# Editing an antibody Fv against a bacterial GCN5-related N-acetyltransferase

The starting design is an antibody Fv modelled against a helical face of a bacterial GCN5-related N-acetyltransferase. All structures and binding effects here come from prediction, not laboratory measurement.

Target: MNITLSFELKNIDWIKVAEIFEKAPLGTREPEKLSRAAANSELVCFAKDGNEFIGFARAISDGEFQAAIYDLCILPEYQSHGLGKKMMTAMMEKLGAVNVILYAVPGKEGFYKKFGFTPMLTAMGCFKDEAGMIERGYLEG

Starting design: VH: EVQLQESGPSLVKPSQTLSLTCSVTGDLSKIRFWSWIRKFPGNKLEYMGYIMINGYTDYHPSLKSRISITRDTSKNQYYLQLNSVTTEDTATYYCASTQLEVWGAGTTVTVSS VL: DIVLTQSPATLSVTPGDSVSLSCRASQSEIIFLHWYQQKSHESPRLLIKYNQERASGIPSRFSGSGSGTDFTLSINSVETEDFGMYFCQQFDIDRSTFGGGTKLEIK

Predicted structure:
């Protein structure tokens, strides 16, 4: 096993990366759309085992004031081994001294507390699938 | 570029509190974690703990009952306090930035009567 | 806690030799290991991050390898400025540890 992190958008098999979302699970992502989203993200993080993609995360950032982390996902067989913690550590370090927000999968908020995150009291979301987000527990019903 | 400078007493008596300051200059926009590390006689390094830009701290378990890392963001200063020192706390103390890529020059503190 | 054990404690070599420094972790969790050099009277300098990535400005004669519990820092053709202490380190948001160090000295 040779698990590494990479922060470059070079030689990416986006079909394989999209499969991580399905299997984690974190929903469905169309590979071409995911590729464009990553290209518009200030920071990407890939976890690989040898040449195989096993984890992904990204952040949008203005580099000055605000950043948001999205899409942290890891293949199930690599979960519970501290990889998510290592990926988040690297992401937080590379984002620098900006404010960082995210919204967690319901029930996983505790994972983010160790990185200095506190539940936001005034966060507001406008989601394309509002009913689904309410059902899944991200939004108030 | 970021520069770090430790300052504080070079001699502290046993049972007293060791207090050190890390003064930071340069472009702070890339740094989220501020760490304290010490090097003992015999060339052993110990990671003591860190403070995040939002004030969160985490400490080495062996030190957590007597260590405090704090900050003054208006002065760009980070502080180490280590209570109830003994001669075993004699070391060179460093402050360092994210992933320990930027280190101060270090300050040697001797704990002795 | 993860304990990092470096070996050998001292390695005596002649300039031009190629060497390997070992760092072994006490547990098999996923670890991203960093390597530092510290010469006399200097602050530590980061050499390798995330097991294998050279830090900026580090000569190509330095390389890192390994995963799991066994990690290696390799120096191909040791130069006189390479003598000093070498430390492995793992950093995690809720804990960080250093190995005990390897002294690289002239034979």
């Amino acid at each position: 096993m040779n698990i590494t992190l990479s922060f470059e958008l070079k030689n990416i098999d986006w079909i394989k990366v999209a499969e991580i979302f399905e299997k984690a699970p974190l929903g469905t992502r169309e590979p071409e759309k995911l590729s464009r989203a990553a290209a518009n993200s200030e920071l990407v993080c890939f976890a690989k085992d040898g040449n195989e993609f096993i984890g992904f995360a990204r952040a949008i950032s203005d580099g000055e004031f605000q950043a948001a982390i999205y899409d942290l996902c890891i293949l199930p067989e690599y979960q519970s081994h501290g990889l998510g913690k290592k990926m988040m550590t690297a992401m937080m370090e590379k984002l620098g001294a900006v404010n960082v927000i995210l919204y967690a999968v319901p029930g996983k908020e505790g994972f983010y507390k160790k990185f200095g995150f506190t539940p936001m009291l005034t966060a507001m979301g406008c989601f394309k699938d509002e009913a689904g987000m309410i059902e899944r527990g991200y939004l108030e019903g | 570029e970021v520069q770090l400078q430790e300052s504080g007493p070079s001699l502290v008596k046993p049972s007293q509190t060791l207090s050190l300051t890390c003064s930071v200059t340069g472009d702070l926009s890339k740094i989220r974690f501020w760490s304290w590390i010490r090097k003992f006689p015999g060339n052993k390094l110990e990671y003591m703990g860190y403070i995040m830009i939002n004030g969160y701290t985490d400490y080495h378990p062996s030190l957590k009952s007597r260590i405090s890392i704090t900050r003054d963001t208006s002065k760009n200063q980070y502080y180490l306090q280590l209570n109830s020192v003994t001669t075993e706390d004699t070391a060179t103390y460093y402050c360092a930035s994210t992933q320990l890529e930027v280190w101060g020059a270090g300050t040697t503190v001797t704990v002795s009567s | 806690d993860i304990v990092l054990t470096q070996s050998p404690a001292t390695l005596s070599v002649t300039p031009g030799d190629s060497v390997s420094l070992s760092c072994r972790a006490s547990q098999s969790e996923i670890i991203f290991l960093h390597w530092y050099q510290q010469k006399s009277h200097e602050s530590p300098r980061l050499l390798i991050k995330y097991n294998q990535e050279r830090a900026s400005g580090i000569p190509s004669r330095f390389s890192g390898s390994g995963s799991g519990t066994d990690f290696t820092l390799s120096i191909n053709s040791v130069e006189t400025e390479d003598f000093g202490m070498y430390f492995c380190q793992q950093f995690d948001i809720d804990r960080s540890t250093f190995g005990g160090g390897t002294k690289l000295e002239i034979k």

Binder residues are marked HC (heavy chain) or LC (light chain); unmarked residues are the target's. Numbering is sequential along each chain.

LC Ile30, LC Phe32 and LC Tyr50 cover a hydrophobic patch around Ile3, Leu5 and Leu83. LC Asp92 and LC Asp94 meet the charged Lys85–Lys86 pair. HC Arg32 hydrogen-bonds to the backbones of Met92, Gly96 and Val98, while CDR-H2 lies against Phe115 and Gly116.

## LC p.Glu29Ile/p.Asp92Gly

With LC p.Glu29Ile/p.Asp92Gly in place, predicted binding falls sharply. LC Glu29 only grazes His81, whereas LC Asp92 forms salt bridges with Lys85 and Lys86. Losing those bridges is a plausible cause, but this candidate cannot be placed reliably. The starting design remains the incumbent.

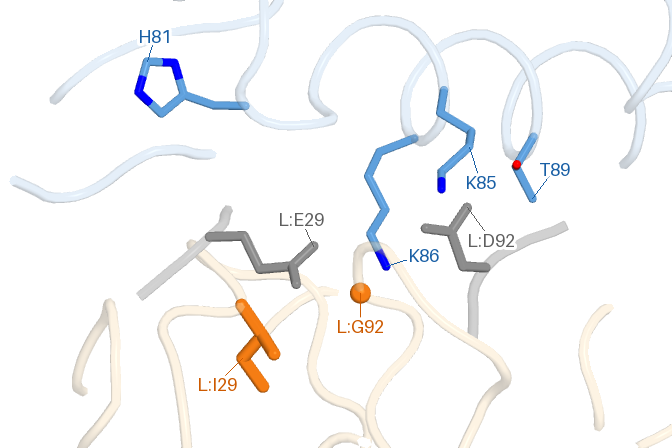
LC p.Glu29Ile/p.Asp92Gly overlaid on the earlier pose, with old side chains gray, new ones orange, and target His81, Lys85, Lys86 and Thr89 blue. In every panel, a dashed line is a polar contact in that particular model; the text goes by what most predictions agree on, which may be fewer bonds.

## HC p.Tyr56His / LC p.Ile30Tyr/p.Tyr50Phe

This candidate carries HC p.Tyr56His / LC p.Ile30Tyr/p.Tyr50Phe; computed affinity roughly matches the incumbent's. Both LC replacements keep their predecessors' partners, and LC Phe50 adds Phe7. HC His56 gives up the tyrosine's Gly116 packing and Thr118 hydrogen bond. Gains and losses may cancel, and nothing is adopted.

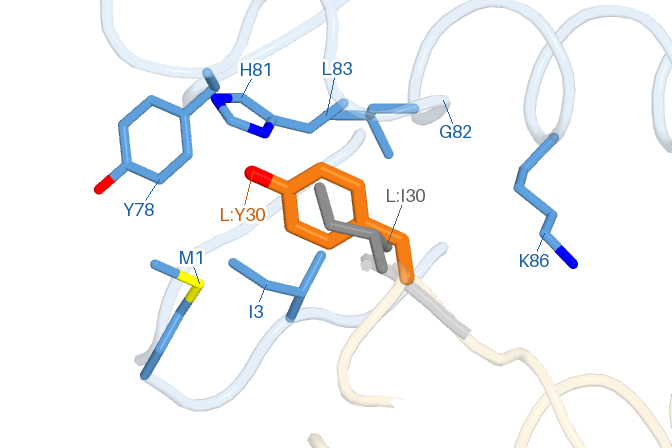
LC p.Ile30Tyr beside Ile3, His81 and Leu83.

## HC p.Ile53Phe/p.Tyr56Phe / LC p.Ile93Val

The HC p.Ile53Phe/p.Tyr56Phe / LC p.Ile93Val candidate is predicted to associate more readily and becomes the incumbent. HC Phe53 reaches Val98 as well as Ala97, and HC Phe56 trades the Thr118 bond for packing against Lys114. The smaller LC Val93 keeps Lys85 but releases Lys114 and Phe115. Aromatic coverage may help, though no single edit can be credited.

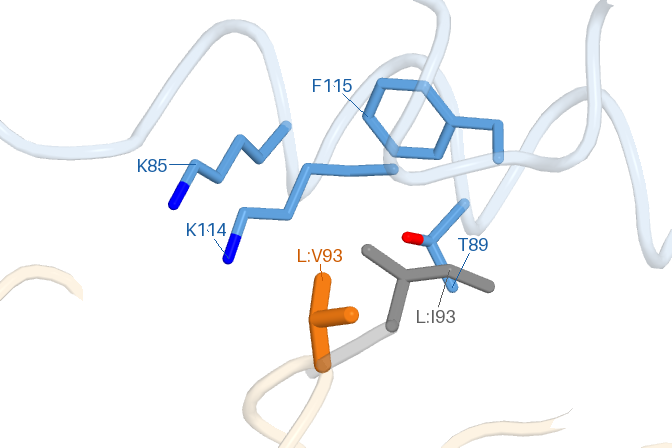
LC p.Ile93Val with Lys85, Thr89, Lys114 and Phe115.

## LC p.Phe32Ile

For LC p.Phe32Ile, the prediction is better binding, and the edit is kept. The ring touches Ile3, Thr4, Leu5, Leu83 and Lys86; isoleucine retains only Leu5 and Lys86. Elsewhere, HC Phe56 gains Phe115, so the smaller side chain perhaps lets the Fv settle better.

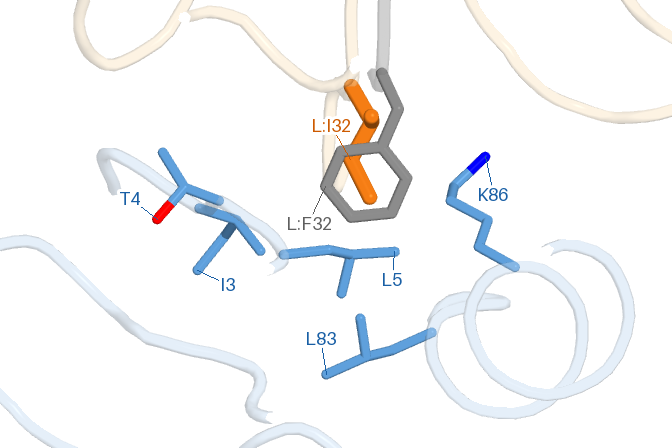
LC p.Phe32Ile among Ile3, Leu5, Leu83 and Lys86.

## HC p.Tyr50Lys / LC p.Tyr50Asp/p.Asp92Glu

The HC p.Tyr50Lys / LC p.Tyr50Asp/p.Asp92Glu candidate is expected to engage far less strongly and is dropped. HC Lys50 pairs with Glu93 and LC Asp50 with Lys94. However, LC Tyr50's packing against Leu5 and Ala90 disappears, as does LC Asp92's bridge to Lys86. The new salt bridges may not repay those losses and the cost of stripping water from charges.

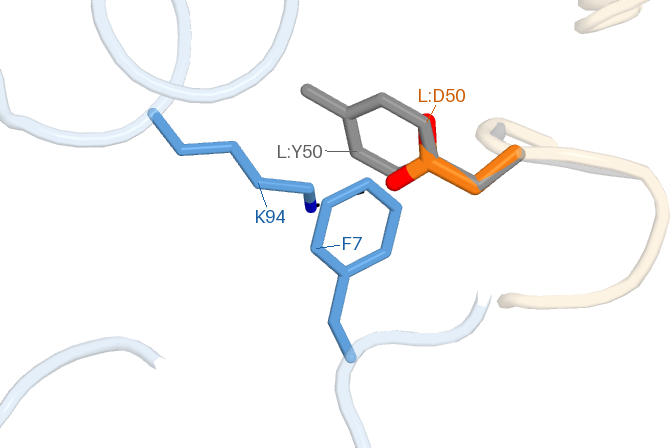
LC p.Tyr50Asp near Phe7 and Lys94, with the old binder overlaid on the new pose.

## HC p.Leu28Phe / LC p.Ile32Phe

Once HC p.Leu28Phe / LC p.Ile32Phe is introduced, the modelled interaction weakens, so the incumbent stays. Neither side chain at HC 28 makes lasting target contact. LC Phe32 recovers its broad footprint, but HC Phe33 loses Glu93 and HC Phe56 loses Phe115. This fits the earlier preference for isoleucine: touching more need not mean fitting better.

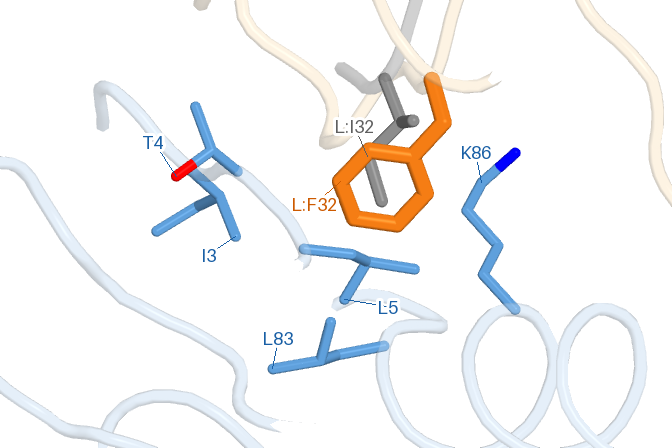
LC p.Ile32Phe among Ile3, Leu5, Leu83 and Lys86.

## HC p.Ser29Gly/p.Phe33Pro

With HC p.Ser29Gly/p.Phe33Pro in place, predicted binding falls steeply, and both edits are discarded. HC 29 merely brushes Ala97 either way. Proline loses the ring's packing against Met92 and Glu93, and neighbouring HC Arg32 loses its bonds to Met92 and Gly96. Glycine and proline both alter backbone preferences, so either could disturb the loop.

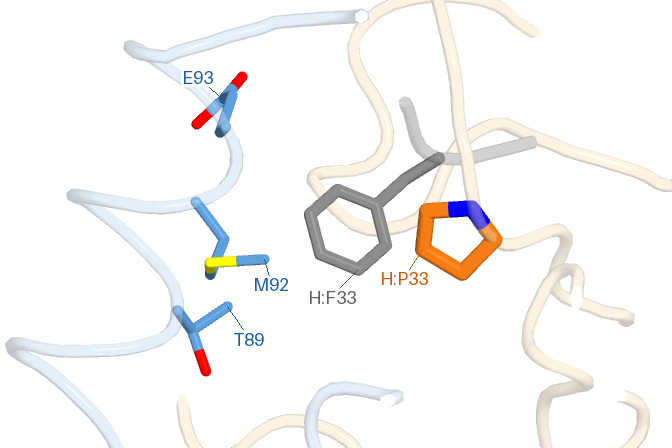
HC p.Phe33Pro with Thr89, Met92 and Glu93.

## HC p.Arg32Phe

This candidate carries HC p.Arg32Phe alone; computed affinity decreases, and arginine stays. Phenylalanine rests against Met92, Glu93 and Gly96 but cannot reproduce arginine's hydrogen bonds to the target backbone. Exposed carbonyls where this helix ends probably favor a donor.

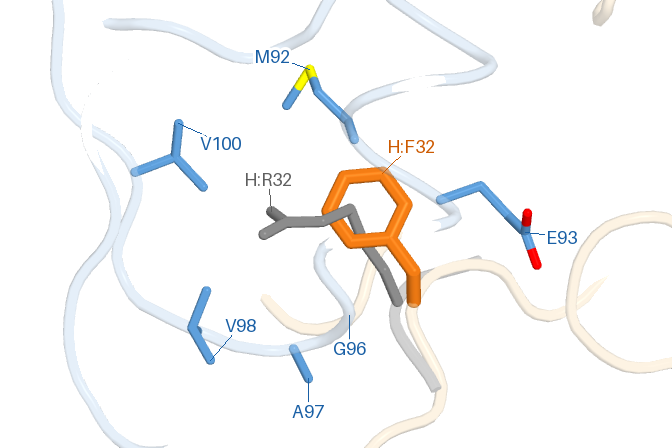
HC p.Arg32Phe beside Met92, Glu93, Gly96 and Val98.

## HC p.Gln99Asn / LC p.Asn51Gly

The HC p.Gln99Asn / LC p.Asn51Gly candidate is predicted to associate about as readily as the incumbent, which stands. HC Asn99 still touches Glu93 but loses a hydrogen bond to it, and LC Gly51 forfeits the bond to Ile3. A new backbone bond between LC Tyr50 and Leu5 may compensate.

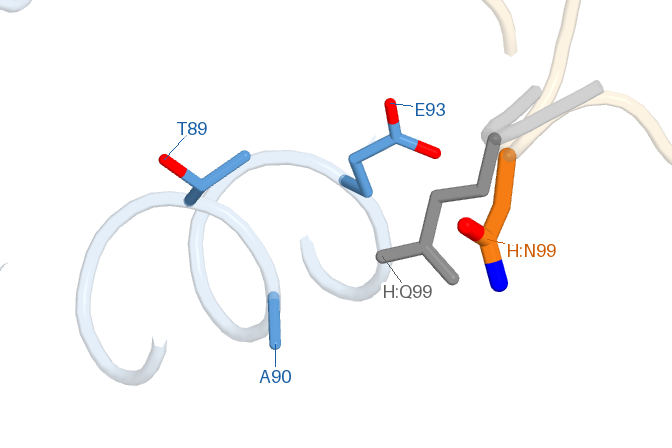
HC p.Gln99Asn near Thr89, Ala90 and Glu93.

## LC p.Ile31Trp

For LC p.Ile31Trp, the prediction is worse binding, and the edit is dropped. Isoleucine skims Ile3, and tryptophan only skims Lys86. Meanwhile, HC Phe56 loses Lys114 and Phe115, suggesting that the added bulk shifts the Fv.

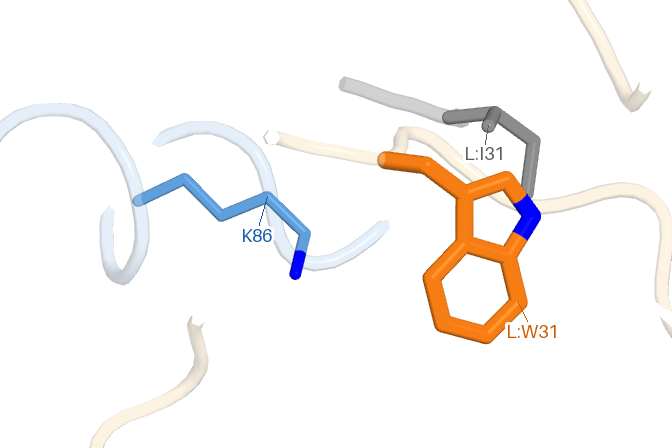
LC p.Ile31Trp beside Lys86.

## HC p.Arg32Phe/p.Phe56Leu

The HC p.Arg32Phe/p.Phe56Leu candidate is expected to engage much less strongly and is set aside. Arginine's hydrogen bonds vanish again, and leucine fails to replace the ring's packing across Lys114, Phe115 and Gly116. The drop exceeds that for HC p.Arg32Phe alone, suggesting that HC Phe56 contributes too.

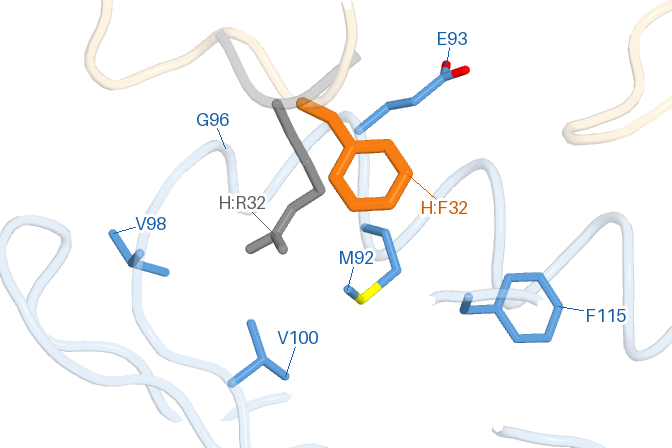
HC p.Arg32Phe with Met92, Glu93, Gly96 and Val98.

## HC p.Met52Gln / LC p.Phe91His

Once HC p.Met52Gln / LC p.Phe91His is introduced, the modelled interaction strengthens, and both edits join the incumbent. HC Gln52 replaces glancing contacts with a hydrogen bond to the Phe115 backbone. LC 91 leaves Lys86 and Thr89 to hydrogen-bond with Glu93, which also gains a bond from LC Tyr50. Satisfying these polar groups probably helps, though the edits' shares are unresolved.

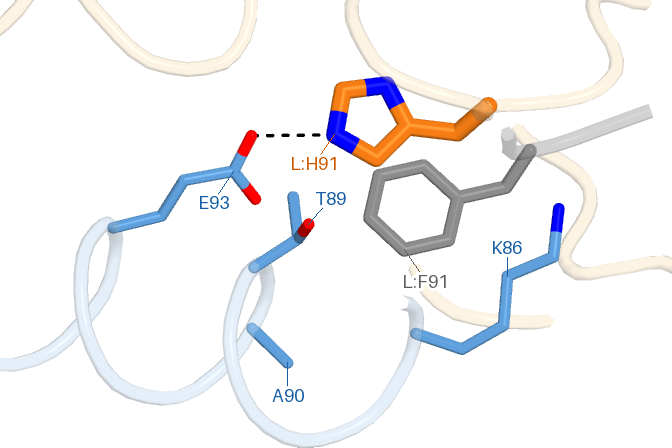
LC p.Phe91His with Lys86, Thr89, Ala90 and Glu93.

## HC p.Phe33Tyr

With HC p.Phe33Tyr in place, predicted binding stays about level, and phenylalanine is retained. Tyrosine keeps Glu93, loses Met92 and adds no hydrogen bond to the target. Either ring appears acceptable.

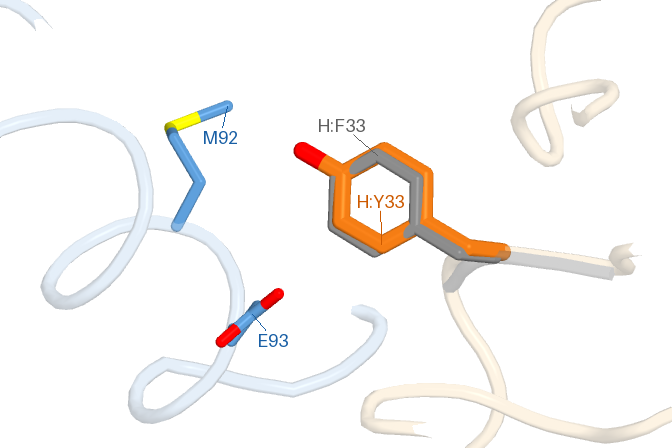
HC p.Phe33Tyr beside Met92 and Glu93.

## HC p.Gln52Arg

This candidate carries HC p.Gln52Arg; computed affinity decreases greatly, so glutamine stays. Arginine keeps the Phe115 backbone bond and adds one to Lys114, but HC Asn54 loses Gly116 and HC Phe56 loses Lys114. The contacts alone hardly explain so large a drop; a long cation may be unwelcome beside Lys114.

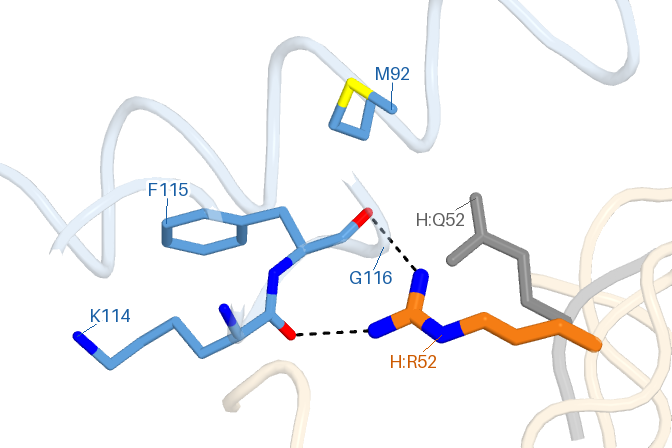
HC p.Gln52Arg near Met92, Lys114, Phe115 and Gly116.

## What the target favors

The best design combines HC p.Met52Gln/p.Ile53Phe/p.Tyr56Phe with LC p.Phe32Ile/p.Phe91His/p.Ile93Val. It is predicted to bind far better than the start, with a confidently modelled interface.

Final design: VH: EVQLQESGPSLVKPSQTLSLTCSVTGDLSKIRFWSWIRKFPGNKLEYMGYIQFNGFTDYHPSLKSRISITRDTSKNQYYLQLNSVTTEDTATYYCASTQLEVWGAGTTVTVSS VL: DIVLTQSPATLSVTPGDSVSLSCRASQSEIIILHWYQQKSHESPRLLIKYNQERASGIPSRFSGSGSGTDFTLSINSVETEDFGMYFCQQHDVDRSTFGGGTKLEIK

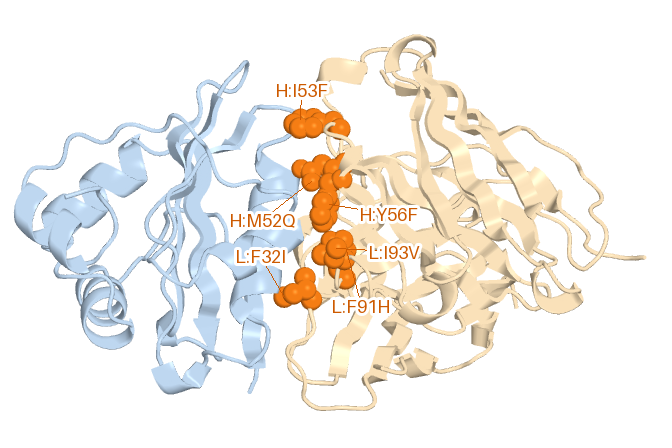
The final complex, with the target pale blue, the binder pale orange and side chains that differ from the start as orange spheres.

On the heavy chain, the predictions favor hydrogen-bond donors facing exposed target backbone: arginine at HC 32 and, less certainly, neutral amides at HC 52 and HC 54. Aromatic rings suit HC 33, against Met92 and Glu93, and HC 56, across Lys114 to Gly116.

On the light chain, they favor isoleucine over phenylalanine at LC 32, beside Leu5. Grouped edits also suggest a ring at LC 50, a polar partner for Glu93 at LC 91, and aspartate at LC 92 facing Lys85 and Lys86.

They disfavor extra bulk at LC 31, arginine at HC 52, glycine and proline together in CDR-H1, and new salt bridges bought at the expense of established contacts.